# Supplementary Note: Stepwise Mutation of a Helical Minibinder Against an XRE-Family Regulator

## The site and the starting design

A phenylalanine on a helix formed the greasy centre of the site studied here, an unusual feature to find among so many charged neighbours. It belonged to the target, a transcriptional regulator with an XRE-family helix-turn-helix (HTH) domain from *Paenibacillus*. Domains of this family typically bind DNA. Everything reported below, structures and outcomes alike, came from computation; nothing was measured at the bench.

Target sequence: MPLTVESLYKVRSMRGLSLYDIARLAGVSESYISKIEKGQRPLTAKLARKIIEKLELTPDRLEQLVRAYDEFNYGGLRYKRK

Starting binder sequence: SELRELIEELIRKARRIRRLLEQQGEGGELSEAEKRMFEEVLEILEQLKNGEISEEEAIERFEELEREAARVFPGDDAFIFMYMLRAFAAALAQ

Co-folded model of the target and the binder:
């Protein structure tokens, strides 16, 4: 599984990492990472590879974290009393 | 009931997460301590489903397991397990 804008958000959420943490690891500003997550700037292949390296993400680990995130956030665990 | 259906969904999610963690490992098997953590989650949910404990008591027991998870699960597995427990507690609190 490749690192995308969507999977970056999911992975950092599962690991409890802030925009600051990702920006520091990637060598860019928090504003730049925020714009990437909002879809206002592209996640370049070069930046994606750097983030993967710094977070020690194998394709299997990335897929695992994304699937876990989806199980709890898009898989319908949104119980409401009403 | 709506609560019973929610609990059954939580049970299914716990089993899916267990399988997810098993797929990562070489050999595809959790340690005995990791297995016991998942068995405890399922037992709590079954007791809640059967009316043997309250929602509040289930949430408290999940909080205890969350504190233990970092000691039992390695790396990302701990994060995934703890996230699951927090999600379950949040769902029951609503």
């Amino acid at each position: 599984m490749p690192l995308t804008v969507e999977s970056l958000y999911k992975v950092r959420s599962m690991r409890g990492l802030s925009l600051y943490d990702i920006a520091r690891l990637a060598g860019v500003s928090e504003s730049y990472i925020s714009k990437i997550e909002k879809g206002q700037r592209p996640l370049t292949a070069k930046l994606a590879r750097k983030i993967i390296e710094k977070l020690e993400l194998t394709p299997d680990r990335l897929e695992q974290l994304v699937r876990a995130y989806d199980e709890f956030n898009y898989g319908g665990l949104r119980y409401k009393r009403k | 009931s709506e609560l019973r259906e929610l609990i059954e969904e939580l049970i299914r999610k716990a089993r899916r997460i267990r399988r997810l963690l098993e797929q990562q490992g070489e050999g595809g098997e959790l340690s005995e301590a990791e297995k016991r953590m998942f068995e405890e989650v399922l037992e709590i949910l079954e007791q809640l489903k059967n009316g043997e404990i309250s929602e509040e008591e289930a949430i408290e027991r999940f909080e205890e397991l969350e504190r233990e998870a970092a000691r039992v699960f390695p790396g990302d597995d701990a994060f995934i397990f703890m996230y699951m427990l927090r999600a379950f507690a949040a769902a029951l609190a609503q």

The central phenylalanine was F72 of the target. Near it lay the target's L77, M14, L65 and A68, ringed by the basic residues R15, R61 and R67 and the acidic E71. The starting binder, a 94-residue minibinder, met this surface with its helices 1 and 4. From helix 1, binder I17 reached F72, L10 covered L77, and K13 and R16 formed salt bridges with E71. From helix 4, binder Y83, M84 and A87 lay against F72, I80 sat over M14, Q64, L65 and A68, and D76 paired with R15 and R61.

Each step below was compared with the baseline, meaning the best design up to that point.

## Step 1: N50R

The binder was changed by N50R, on helix 2. What followed for predicted binding was no net effect, and the baseline was kept. N50 had no lasting contact with the target, and neither did R50. The added positive charge probably pointed away from the interface, where it had little to act on.

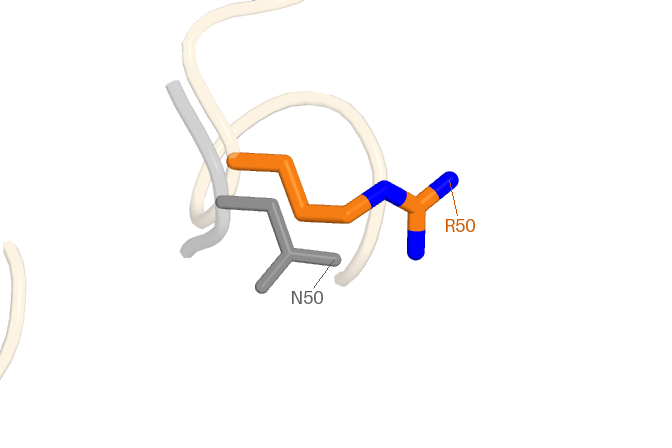
Close-up of the binder mutation N50R, with the old side chain in gray and the new one in orange; no target residue (blue in these close-ups) was near enough to be drawn. The close-ups each come from a single predicted structure, whose polar contacts are dashed; a bond that most other predictions lack is treated as absent in the text.

## Step 2: E2I and K13Y

E2I and K13Y in the binder, both on helix 1, produced looser predicted binding than the baseline, which was kept. E2 had rested against the target's Y79. K13 had lain along E71 and L77, with a salt bridge to E71 and a side-chain hydrogen bond to that residue's backbone. Tyrosine could not keep the salt bridge, a plausible cost. The new interface was not modelled with confidence, however, and the two mutations could not be separated.

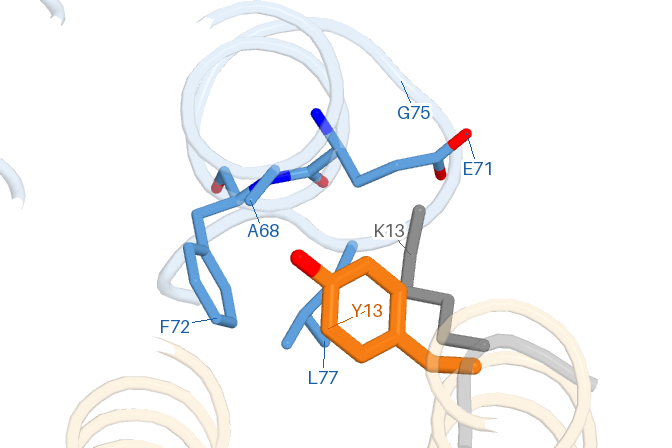
Close-up of the binder mutation K13Y, with target residues A68, E71, F72, G75 and L77 drawn.

## Step 3: K13N

For K13N, predicted binding to the target was lower, and the baseline was kept. This time the mutation stood alone. Lysine had offered both a positive charge for the target's E71 and a long aliphatic chain for L77. Asparagine is short, polar and neutral, so it probably served neither neighbour well. Its own contacts could not be modelled reliably.

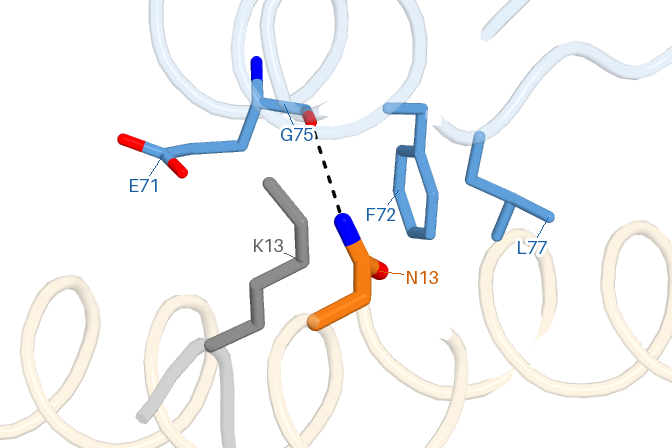
Close-up of the binder mutation K13N, with target residues E71, F72, G75 and L77 drawn.

## Step 4: I80Y

The binder was changed by I80Y, on helix 4. What followed was a large predicted impairment, and the baseline was kept. I80 had been in contact with M14, Q64, L65 and A68 of the target, a mostly hydrophobic patch. Tyrosine is much bulkier and carries a polar hydroxyl, so it was probably too large for this spot. No trustworthy arrangement emerged for the new side chain.

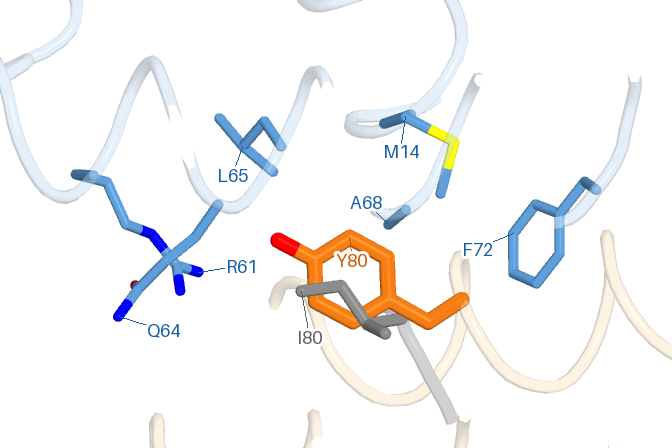
Close-up of the binder mutation I80Y, with target residues M14, R61, Q64, L65, A68 and F72 drawn.

## Step 5: K13N and Q24L

K13N and Q24L in the binder, when compared with the baseline, produced looser predicted binding, and the baseline was kept. K13 still held its salt bridge to the target's E71, while Q24, in the loop after helix 1, lay against Q64. Asparagine at 13 had already been unfavourable alone, so a leucine at 24 evidently did not make up the loss. What that leucine did by itself remained unknown, because the modelled interface was uncertain.

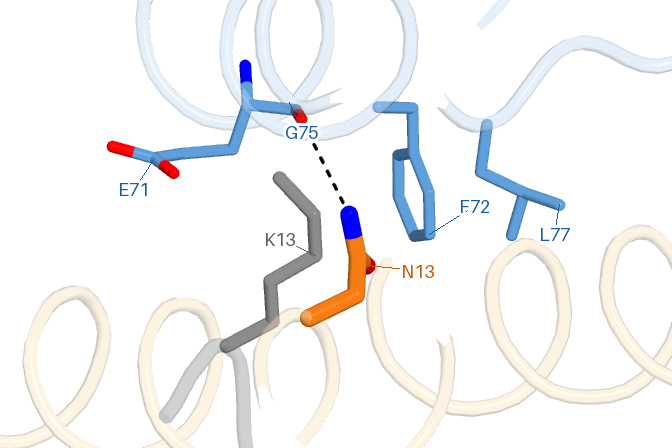
Close-up of the binder mutation K13N, with target residues E71, F72, G75 and L77 drawn.

## Step 6: E2A, F79I and A87L

For E2A, F79I and A87L together, predicted binding was higher, and this design became the new baseline. A2 no longer touched the target's Y79, and I79 stayed at the edge of M14 and R15, much as F79 had. The clearest gain was at position 87 on helix 4: alanine had reached only F72, whereas leucine covered F72 and L77. Its larger hydrophobic surface may have helped, though the three mutations were not tested apart. Elsewhere, I80 gained contact with F72, and Y83 lost a hydrogen bond to N73.

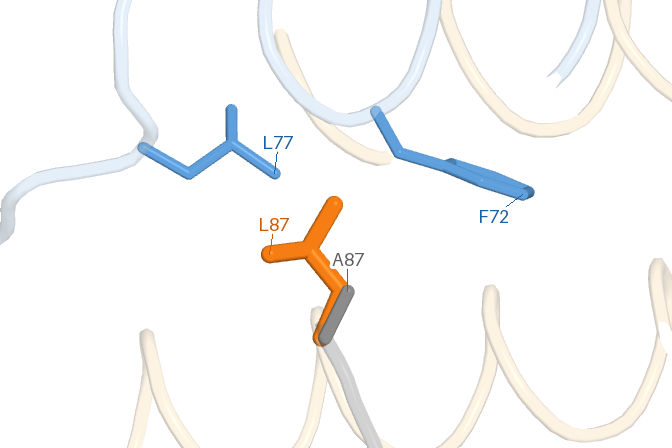
Close-up of the binder mutation A87L, with target residues F72 and L77 drawn.

## Step 7: I79H

The binder was changed by I79H, on helix 4. What followed for predicted binding was impairment, and the baseline was kept. I79 had only skirted the target's M14 and R15; H79 settled against R15. Gaining a contact did not help, perhaps because a polar ring that can carry positive charge is a poor partner for arginine. Binder K13 also lost its salt bridge with E71 in this model.

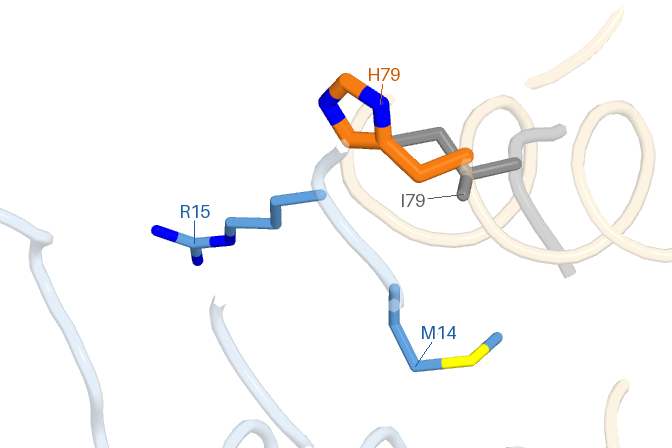
Close-up of the binder mutation I79H, with target residues M14 and R15 drawn.

## Step 8: K13E and I80L

K13E and I80L in the binder produced much looser predicted binding than the baseline, which was kept. K13 had paired with the target's E71, and I80 had covered Q64, L65, A68 and F72. Glutamate at 13 would set negative charge against negative charge, a likely source of repulsion. Leucine at 80 was a subtler change of shape, and its share of the loss could not be told. The altered interface was not resolved with confidence.

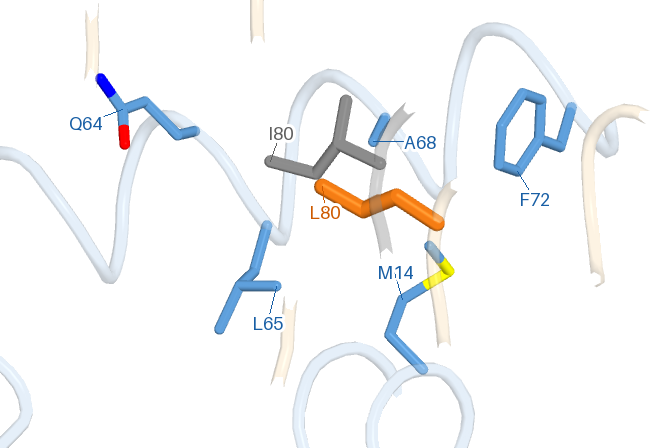
Close-up of the binder mutation I80L, with target residues M14, Q64, L65, A68 and F72 drawn.

## Step 9: E9R, L20F and A91Y

For E9R, L20F and A91Y together, predicted binding was much lower, and the baseline was kept. E9 on helix 1 had touched the target's L77, L20 on the same helix had covered Q64, R67 and A68, and A91 on helix 4 had sat at the margin of L77 and Y79. Two of the three replacements were bulky aromatics, so crowding is a reasonable suspicion. No single mutation could be blamed, and the new contacts were unclear.

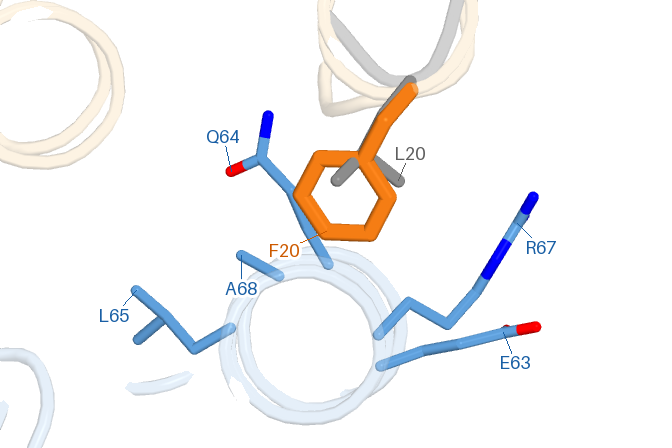
Close-up of the binder mutation L20F, laid onto the earlier design's pose, with target residues E63, Q64, L65, R67 and A68 drawn.

## Step 10: L10M

The binder was changed by L10M, on helix 1. What followed for predicted binding was enhancement, and M10 entered the baseline. Leucine and methionine both lay against the target's L77, so the direct contact was preserved. Methionine's more flexible chain may have suited its surroundings better, since binder L6 and F88 now also reached L77.

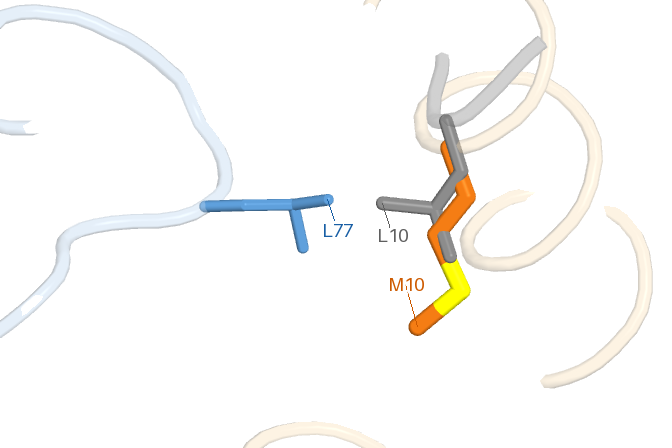
Close-up of the binder mutation L10M, with target residue L77 drawn.

## Step 11: I80Y

I80Y in the binder, retried on the updated baseline, again produced much looser predicted binding, and the baseline was kept. I80 now touched Q64, A68 and F72 of the target. The changes made since the first attempt had not created room for tyrosine, which fits the earlier inference that its size was the problem. Once more, its contacts could not be modelled dependably.

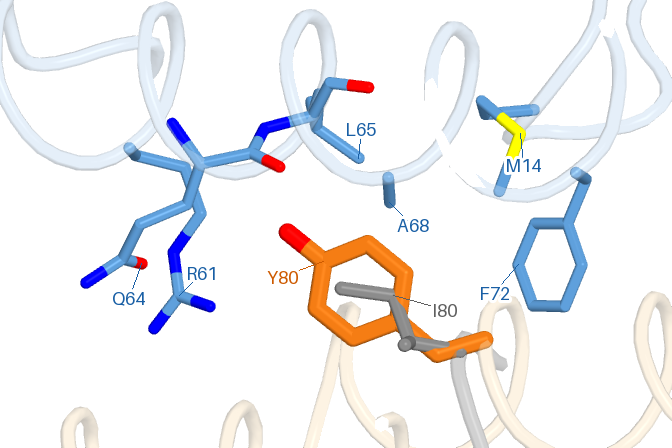
Close-up of the binder mutation I80Y, with target residues M14, R61, Q64, L65, A68 and F72 drawn.

## Step 12: E9S

For E9S, predicted binding was steady, and the baseline was kept. E9 had lain against the target's L77 on helix 1, and the smaller serine only grazed it. Losing this contact cost nothing noticeable, which suggests that it contributed little in this design.

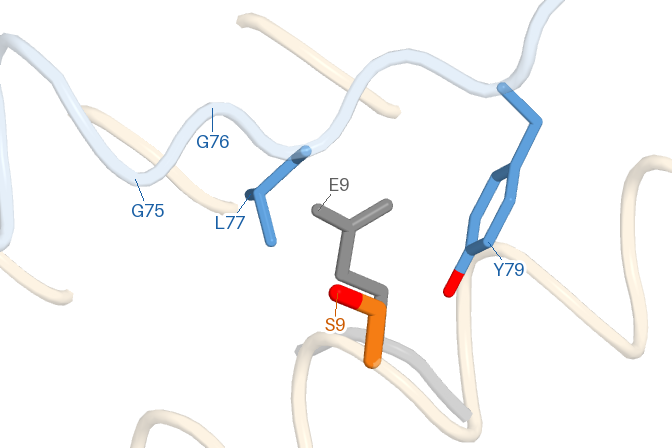
Close-up of the binder mutation E9S, with target residues G75, G76, L77 and Y79 drawn.

## Step 13: K13R, F62L and L87A

The binder was changed by K13R, F62L and L87A. What followed was a large predicted impairment, and the baseline was kept. R13 preserved the salt bridge with the target's E71 and the contact with L77, while position 62, on helix 3, met no target residue before or after. A87 kept F72 but gave up L77, and I80 lost F72. The reduced hydrophobic cover may explain part of the drop, but the mutations were not separated.

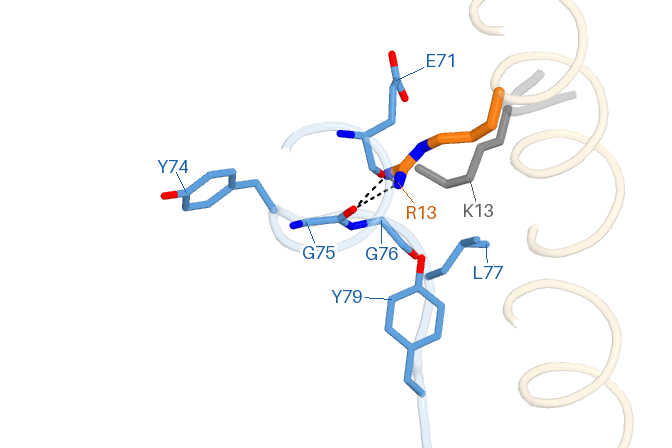
Close-up of the binder mutation K13R, with target residues E71, Y74, G75, G76, L77 and Y79 drawn.

## Step 14: Y83E

Y83E in the binder, when compared with the baseline, produced tighter predicted binding, and E83 was carried forward. Tyrosine had lain against the target's F72 on helix 4, and glutamate did the same. Exchanging an aromatic ring for a charged chain beside a phenylalanine would not usually be expected to help, and the contacts do not explain why it did here.

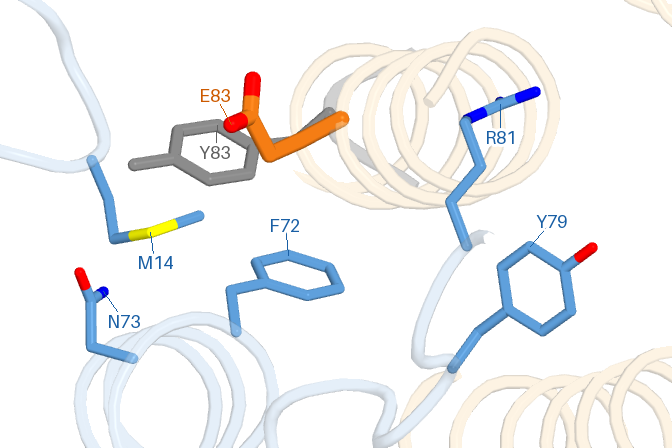
Close-up of the binder mutation Y83E, with target residues M14, F72, N73, Y79 and R81 drawn.

## Step 15: K13L and F62L

For K13L and F62L together, predicted binding was higher, and both entered the baseline. L13 gave up the salt bridge with the target's E71 and the hydrogen bonds to the backbone of E71 and G75, yet still lay against E71 and L77. A fully hydrophobic side chain probably suited L77 well enough to offset the lost polar contacts, something the short, polar asparagine could not do. Position 62 again touched nothing on the target, but its contribution was not isolated. Elsewhere, I79 gained R15 and I80 gained L65.

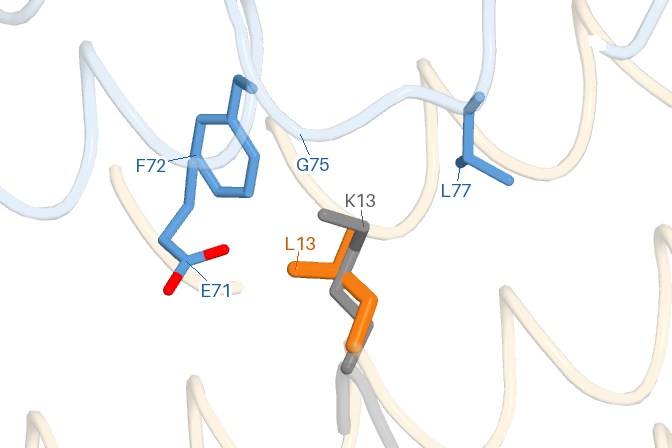
Close-up of the binder mutation K13L, with target residues E71, F72, G75 and L77 drawn.

## Step 16: E83F

The binder was changed by E83F. What followed for predicted binding was impairment, and the baseline was kept. F83 touched both M14 and F72 of the target, where E83 had touched F72 alone. More aromatic contact therefore came with a worse prediction, and the contacts offer no explanation. The result did agree with the earlier exchange of tyrosine for glutamate here.

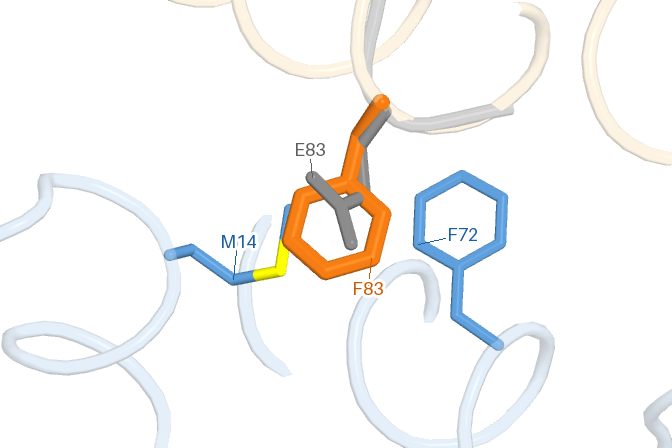
Close-up of the binder mutation E83F, with target residues M14 and F72 drawn.

## Step 17: Q24K and L85V

Q24K and L85V in the binder produced predicted binding equivalent to the baseline, which was kept. Q24 had been only marginally near the target's R61 and Q64, and K24 lost even that. Position 85, on helix 4, had no lasting target contact with either side chain. With so little at stake in the interface, an unchanged prediction was unsurprising.

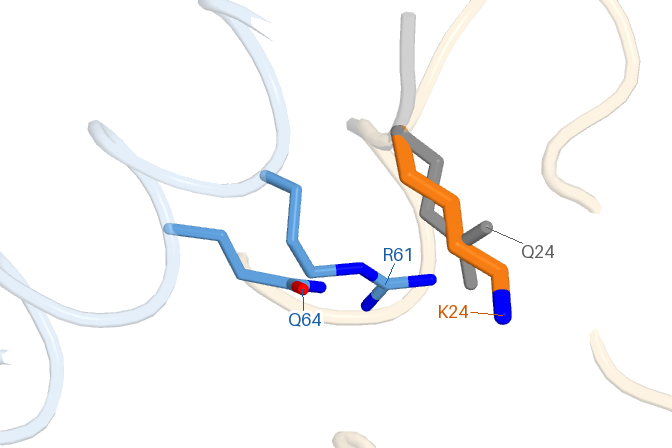
Close-up of the binder mutation Q24K, with target residues R61 and Q64 drawn.

## Step 18: L20F and I80A

For L20F and I80A together, predicted binding was much lower, and the baseline was kept. L20 had covered Q64, R67 and A68 of the target, and I80 had covered Q64, L65, A68 and F72. One mutation added bulk and the other removed it, so the fit was probably disturbed at both places. Their shares could not be divided, and the resulting interface was not modelled with confidence.

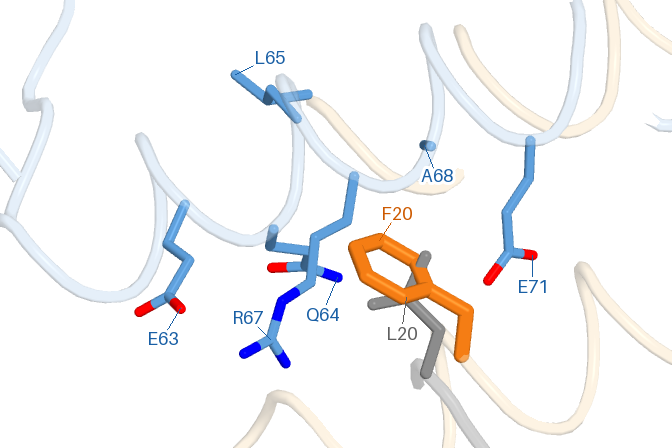
Close-up of the binder mutation L20F, with target residues E63, Q64, L65, R67, A68 and E71 drawn.

## The final design

The best design overall was the baseline set at K13L and F62L. Relative to the start it carried E2A, L10M, K13L, F62L, F79I, Y83E and A87L, and its predicted improvement was large.

Final binder sequence: SALRELIEEMIRLARRIRRLLEQQGEGGELSEAEKRMFEEVLEILEQLKNGEISEEEAIERLEELEREAARVFPGDDAIIFMEMLRLFAAALAQ

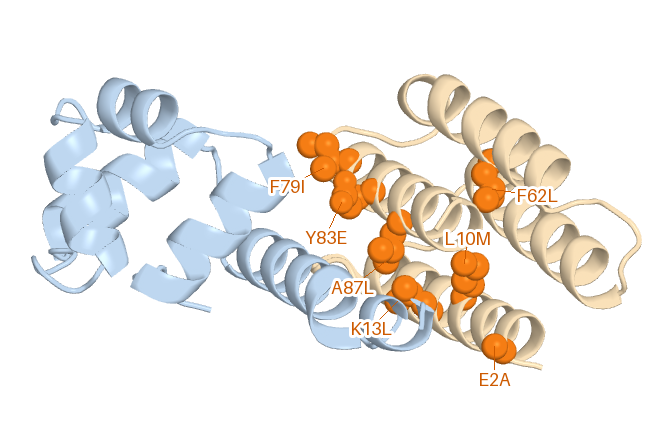
The whole final complex, with the target in pale blue, the binder in pale orange, and the side chains that differ from the start as orange spheres.

## What this target wants from a binder

The predictions favored a hydrophobic core built around the target's F72 and L77. Binder position 80 was the most demanding: isoleucine was preferred, and tyrosine was strongly unfavourable on two baselines. Leucine and alanine there also accompanied large losses, but only alongside other mutations. Leucine at 20 appeared similarly worth keeping, although phenylalanine was never tried there alone.

Facing L77, methionine at 10 was favored over leucine. Leucine at 13 looked better than lysine, with the caveat that F62L came with it, while asparagine at 13 was unfavourable by itself. Leucine at 87 was present in the better designs, and its removal coincided with a large loss, though always in company. At 79, isoleucine was favored over histidine near R15.

Position 83 ran against intuition: glutamate was favored over both tyrosine and phenylalanine, for reasons the contacts do not reveal. In the final model, acidic D76 and D77 paired with the target's R61, D76 also paired with R15, and R16 paired with E71. These pairings match charge sensibly, but none was tested by mutation.

The predictions therefore favor medium-sized aliphatic side chains against F72 and L77, with acidic residues toward R15 and R61. They advise against bulky aromatics at 80 and 83, and against a short polar residue at 13. Changes at 50, or from glutamate to serine at 9, made little predicted difference, so effort is better spent elsewhere.